# Designing a minibinder for a MoaD/ThiS family protein

The target is a MoaD/ThiS family protein from Micrococcales.

Target sequence: MSAEPAARQDAAVVTVRYWAGARAAAGVVEEVVEFPIMAGEARLPTVGDVLTEVSARHTGLGAVLSVCALLVDGHRVEPGDPAPVGEVLEVLPPFAGG

Starting binder sequence: SAGARRAAHMLEEFMKQVDPEIAKLARRLKEAMRRGNVDEARRAIKQLEREIAKVENPKRRANMRDFIEAIREEVERMAEEQRRRQ

The predicted pose of the binder on its target:
Amino acid sequence: MSAEPAARQDAAVVTVRYWAGARAAAGVVEEVVEFPIMAGEARLPTVGDVLTEVSARHTGLGAVLSVCALLVDGHRVEPGDPAPVGEVLEVLPPFAGG
Amino acid sequence: SAGARRAAHMLEEFMKQVDPEIAKLARRLKEAMRRGNVDEARRAIKQLEREIAKVENPKRRANMRDFIEAIREEVERMAEEQRRRQ
């Protein structure tokens, strides 16, 4: 029965997936962030809004996120960019030292 | 699969930040995953683990190990998917 498609009922849904030390800091492989989308709202959520939400969920994650690369489908994004609704935000800490 | 494609993109970012020897092995791993060659991917992971163990900085070493472990999990997911189709 296809009467119940994935529940996208006026909500911005972003999956956040963690790699390496960011995964250890978050304590989960991935998680879902939802933002209500209200009719008449002029402002859509940003990547930064997603980061703020997950930082509130996990003590210490915010500091780790401040140095991570953020990617959507292989392309770097910045906190000011629109939230990748319906997609996966990949969180990758740096590997360079030096 | 979508997981393997995402892993390949993450390996590309990893390769930009690591020593050439590690980058070459990460490239082999990426290509093996794109081809669905689980055995080659597992072999590349073992070689990467050996090279990463030589990294002097303990925080860099641990971070690289954690990254490769996440890739290994994706490789094993690929292997499970392939077994179900056979």

Every structure and outcome here is a computed prediction, untested by experiment.

## Step 1. E13D, F14L, D66W, R77K

With E13D, F14L, D66W and R77K, the binder is predicted to bind much more weakly, so the starting design remains the parent sequence. In that design, binder E13 lies against target L71 and L92 and forms a salt bridge with target R76. Binder F14 touches target F95, and binder D66 touches target A20, while binder R77 has no steady partner. The variant has no reliable pose, and no single mutation can be blamed.

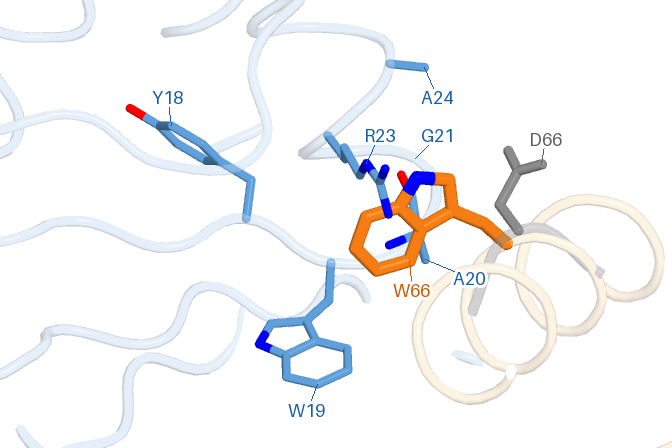
D66W overlaid on the parent's pose near target W19, A20 and R23, with the old side chain gray, the new one orange and target residues blue. The close-ups each come from a single predicted structure, whose polar contacts are dashed; the discussion ignores those that don't recur across predictions.

## Step 2. N63Q

N63Q is predicted to strengthen binding and enters the parent sequence. In the binder's helix 4, N63 touches target F95 and hydrogen-bonds to the backbone of target G21 and P94. Glutamine, one methylene longer, keeps the F95 contact but shows neither hydrogen bond in this model, so the contacts do not explain the gain.

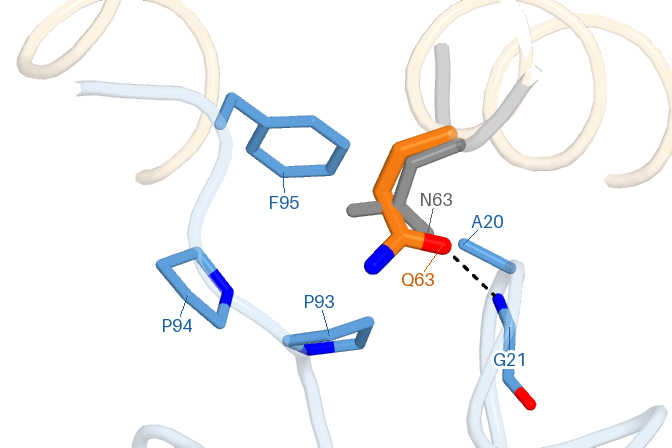
N63Q beside target G21, P94 and F95.

## Step 3. H9W, M10L, E13K, Q17R

After H9W, M10L, E13K and Q17R, all in helix 1, the modelled interaction gets far weaker, and the set is dropped. In the parent sequence, H9 meets target D73 and G74, M10 sits among target W19, L71, E90 and L92, and Q17 hydrogen-bonds to the backbone of target F95. Lysine at binder position 13 could repel target R76, but the variant cannot be placed well enough to tell.

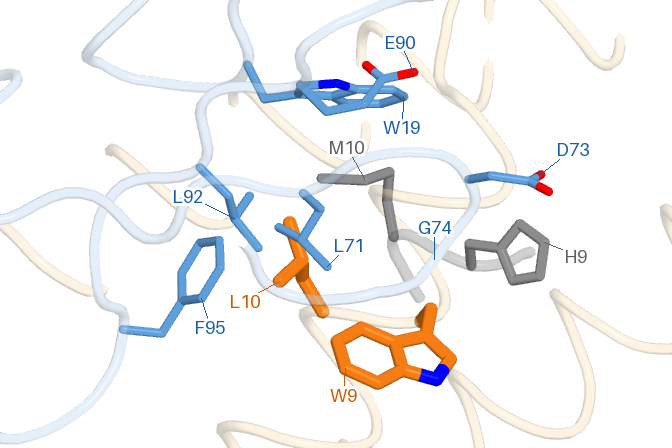
M10L and H9W overlaid on the parent's pose near target W19, D73, G74 and L92.

## Step 4. M10L, F14L, R60M, A70E

M10L, F14L, R60M and A70E greatly reduce predicted binding, leaving the parent sequence as it is. Binder R60 only grazes the target's tail, from F95 onward, but binder M10 and A70 rest on target W19, and binder F14 on target F95. Disturbing the packing at both aromatic rings may be why no convincing complex emerges.

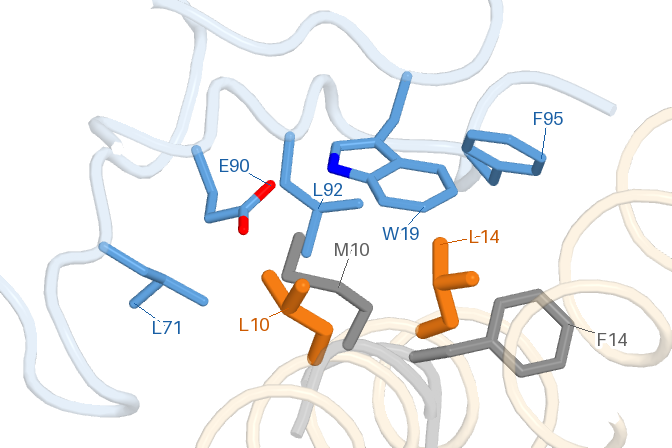
M10L and F14L with target W19, L92 and F95.

## Step 5. R5L, E13R, R60K, D66W

The combination of R5L, E13R, R60K and D66W is predicted to weaken binding sharply and is discarded. It removes the charge pairings of binder R5 with target D73 and binder E13 with target R76, and puts a bulky ring where binder D66 meets target A20. Any of these could contribute, though the new arrangement is uncertain.

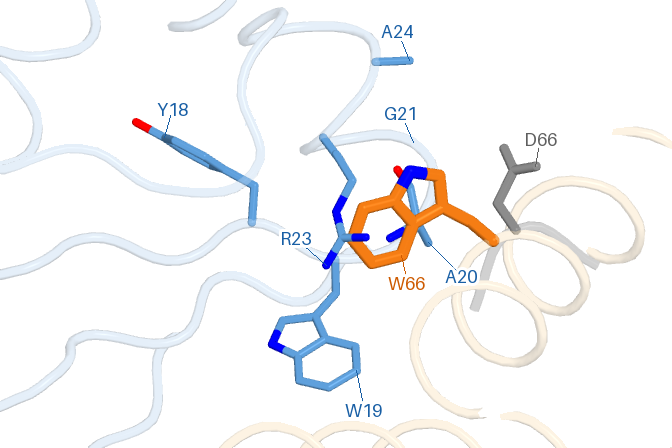
D66W overlaid on the parent's pose near target A20, G21 and R23.

## Step 6. M10A

With M10A alone, predicted binding is reduced, so the parent sequence keeps methionine. Alanine still touches target W19 but cannot reach target L71, E90 or L92. Binder M64 also loses target F95, and binder F67 loses target L92. New contacts from binder R6, H9 and E13 apparently do not offset the lost packing in this sequence.

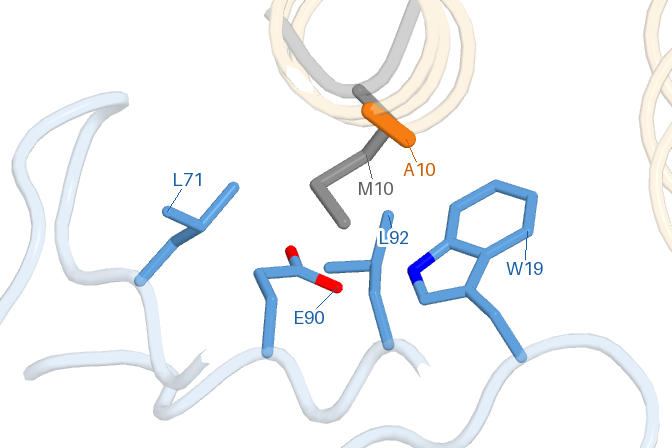
M10A among target W19, L71, E90 and L92.

## Step 7. E13Y, F67I, I71Y

A variant carrying E13Y, F67I and I71Y is predicted to bind far more weakly and is set aside. In the parent sequence, F67 spans target W19, L92 and F95, and I71 also leans on W19. Removing one ring and adding another a helical turn away may spoil that fit, and the salt bridge to target R76 is given up too. No dependable pose is available to check either idea.

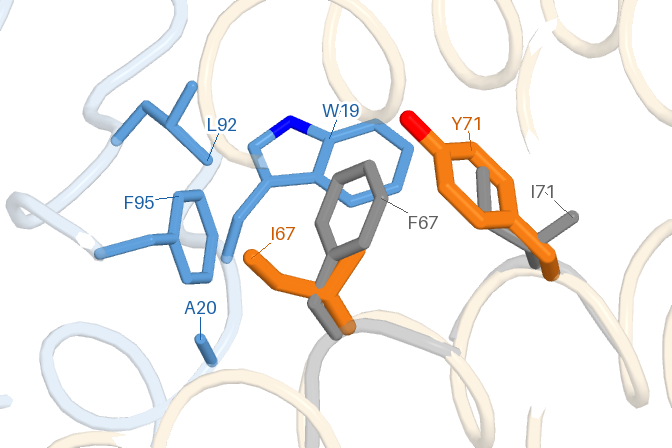
F67I and I71Y overlaid on the parent's pose near target W19, L92 and F95.

## Step 8. E13F, M64H, A70D

With E13F, M64H and A70D, the modelled interaction gets much stronger, and all three join the parent sequence. Binder F13 trades the salt bridge with target R76 for packing against target A69, L71, L92 and F95, a nonpolar patch suited to a phenyl ring.

Binder D70 keeps alanine's contact with target W19 and adds a salt bridge to target R23 and a hydrogen bond to the backbone of target A20. Binder H64, like methionine, touches target F95. Elsewhere, binder Q17 gains target A96, while binder F67 loses target L92. Both the new packing and the polar bonds plausibly help, but their shares cannot be separated.

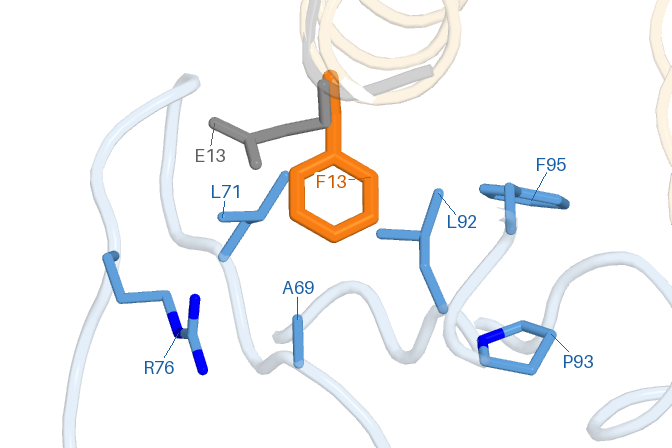
E13F with target A69, L71, R76, L92 and F95.

## Step 9. H9D

H9D leaves predicted binding essentially unchanged, and histidine is retained. Binder H9 touches target D73 and G74, whereas aspartate touches only G74. The contact with D73 therefore seems to contribute little.

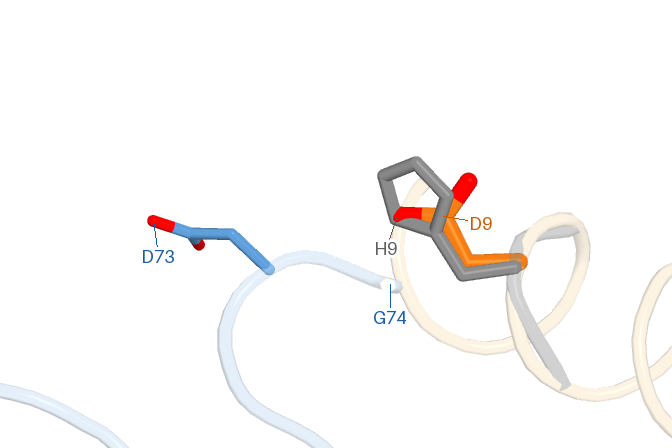
H9D beside target D73 and G74.

## Step 10. R6E, M10A, R60L, D66M

With R6E, M10A, R60L and D66M, predicted binding is improved, and this variant becomes the parent sequence. Binder E6 gives up arginine's salt bridge with target E90 but removes a positive charge beside target R17, and lies against target R17, V88 and E90. Binder L60 exchanges a hydrogen bond to the backbone of target G97 for packing along target F95, A96 and G97. Binder M66 covers target G21 as well as A20. Such small loop residues leave room for nonpolar side chains to come close.

Binder A10 again reaches only target W19, which binder A7 now also touches, and binder H9 gains hydrogen bonds to target E90 and the backbone of target G74. Since M10A alone is unfavorable in step 6, the changed surroundings probably either outweigh or remove its cost.

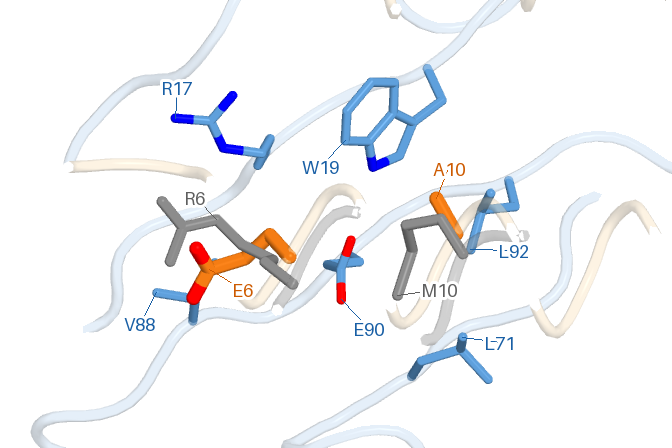
R6E and M10A with target R17, W19, V88 and E90.

## Step 11. E6D, M66F, I71V

Together, E6D, M66F and I71V are predicted to weaken binding greatly, and none is kept. They shorten the side chains facing target R17 and W19 and put a rigid ring where flexible methionine meets target A20 and G21. Without a trustworthy pose, lost reach and crowding are both possible causes.

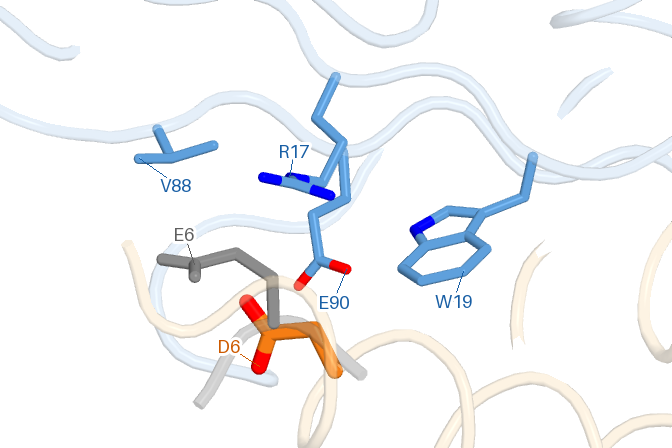
E6D overlaid on the parent's pose near target R17, V88 and E90.

## Step 12. F13W

The F13W variant is predicted to bind about as tightly as the parent sequence, which stays in place. Binder F13 at this point touches target A69, L92 and F95, and tryptophan adds target L71 and R76. The patch appears to accept either ring, but broader contact brings no clear benefit.

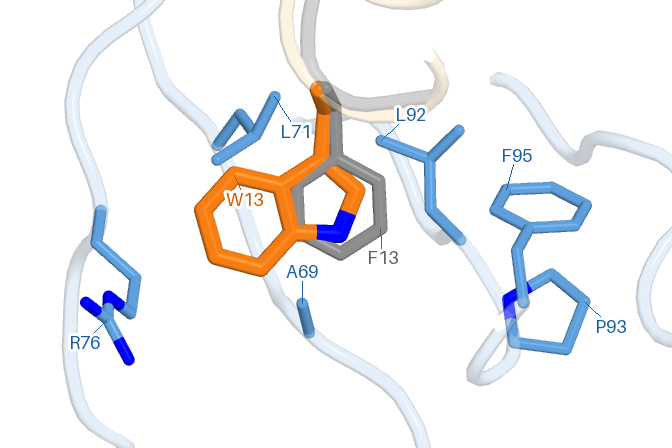
F13W with target A69, L71, R76, L92 and F95.

## Step 13. E6D

With E6D on its own, the modelled interaction stays about the same, and glutamate remains. Aspartate still touches target R17, V88 and E90, although its charge sits near the like charge of E90. The loss in step 11 thus probably arises from M66F, I71V or the combination.

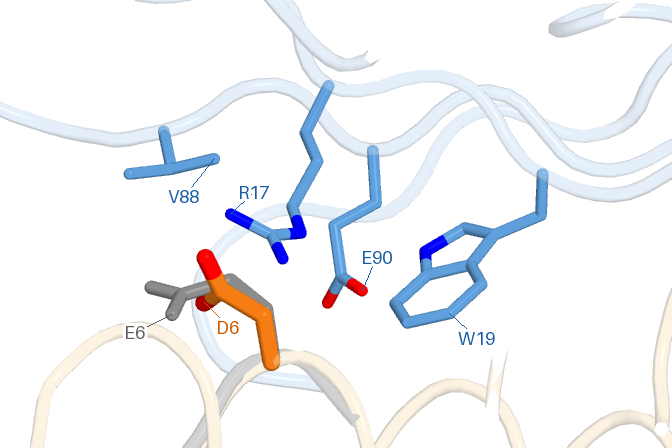
E6D beside target R17, V88 and E90.

## Step 14. G3E, H9L, Q63M

G3E, H9L and Q63M make the modelled interaction much weaker and are not carried forward. Binder G3, in a loop, hardly reaches target R17. However, binder H9 hydrogen-bonds to target G74 and E90, and binder Q63 now bonds to the backbone of target G21 while touching target A20, P93 and F95. Leucine and methionine side chains cannot replace such bonds, which may explain the lack of a settled pose.

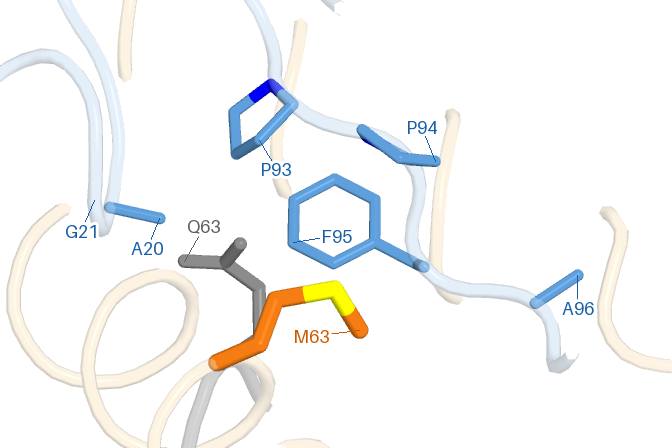
Q63M overlaid on the parent's pose near target A20, G21, P93 and F95.

## Step 15. A10R, F14L, F67I, D70N

Under A10R, F14L, F67I and D70N, predicted binding is sharply reduced, so the parent sequence stands. The variant's position is unresolved, but the old contacts suggest causes. Arginine may crowd target W19, two binder rings that meet target F95 are gone, and asparagine lacks the charge for a salt bridge with target R23.

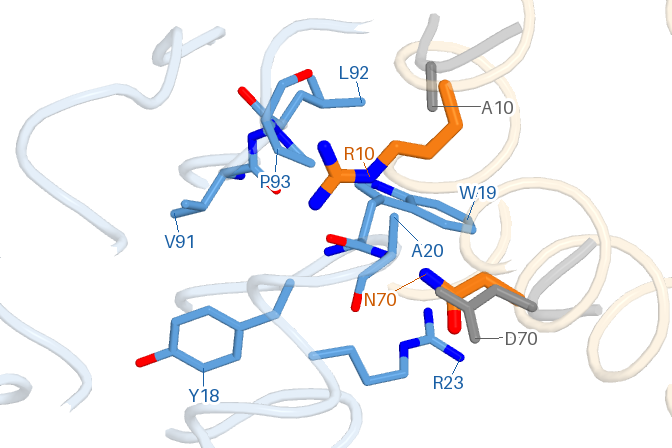
D70N and A10R overlaid on the parent's pose near target W19, A20 and R23.

## Step 16. R5W, F14Q, M66Q, F67I

The binder with R5W, F14Q, M66Q and F67I is predicted to bind much more weakly and is dropped. Binder R5 only brushes target D73, whereas binder F14, M66 and F67 together cover target W19, A20, G21 and F95. Smaller or more polar side chains would plausibly cover this surface less well, though no firm pose confirms it.

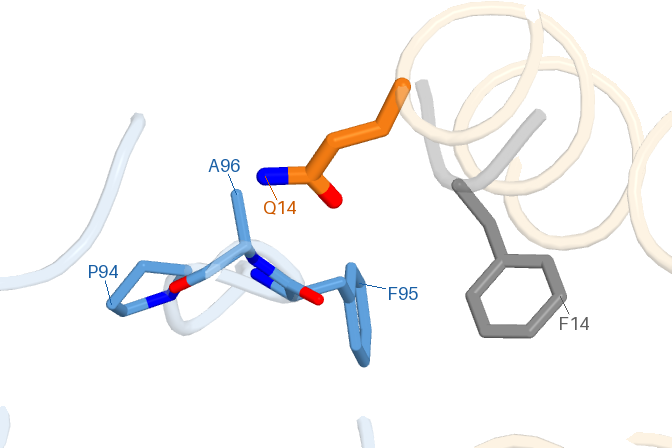
F14Q overlaid on the parent's pose near target P94, F95 and A96.

## Step 17. F14T, Q63N, D70E, E74K

F14T, Q63N, D70E and E74K cause a large fall in predicted binding and are not adopted. Threonine removes a ring from beside target F95, Q63N reverses step 2, and the longer glutamate may misalign the bonds to target A20 and R23. Binder E74 has only marginal contact with target R17. The variant cannot be positioned reliably, so the cause stays open.

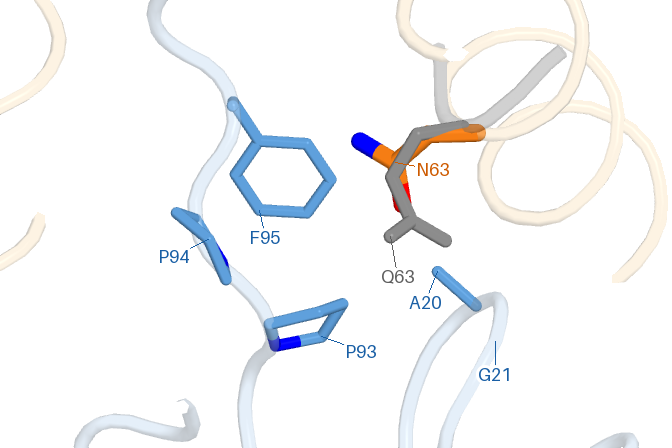
Q63N overlaid on the parent's pose near target G21, P93 and F95.

## What the target wants from a binder

The best design comes from step 10 and is predicted to bind far more tightly than the start, with a confidently modelled interface. It carries R6E, M10A, E13F, R60L, N63Q, M64H, D66M and A70D.

Final binder sequence: SAGAREAAHALEFFMKQVDPEIAKLARRLKEAMRRGNVDEARRAIKQLEREIAKVENPKLRAQHRMFIEDIREEVERMAEEQRRRQ

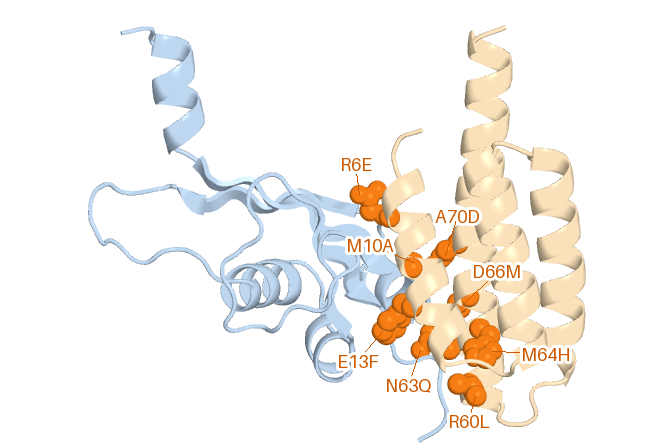
The final complex, with the target pale blue, the binder pale orange and side chains that differ from the start as orange spheres.

The predictions favor a binder whose helices 1 and 4 enclose target W19 and F95. Around F95, they favor an aromatic ring at binder position 13, either phenylalanine or tryptophan, alongside binder F14, F67 and a nonpolar L60. Target W19 is covered by binder F67 and I71 and the small A7 and A10, although alanine at position 10 is unfavorable when introduced alone. Binder M66 lies over the neighboring target A20 and G21.

Polar side chains complete the favored interface. Binder D70 and E73 pair their negative charges with target R23. Binder Q17 and H64 hydrogen-bond to the backbone of target F95, and binder Q63, preferred over asparagine, to that of target G21. Binder position 6 accepts either acid, and position 9 tolerates aspartate in place of histidine.

The predictions argue against removing the rings of binder F14 and F67, placing a bulky aromatic at position 66, or disturbing D70 and I71. Each of these changes appears only alongside other mutations, so these cautions are inferences from combinations.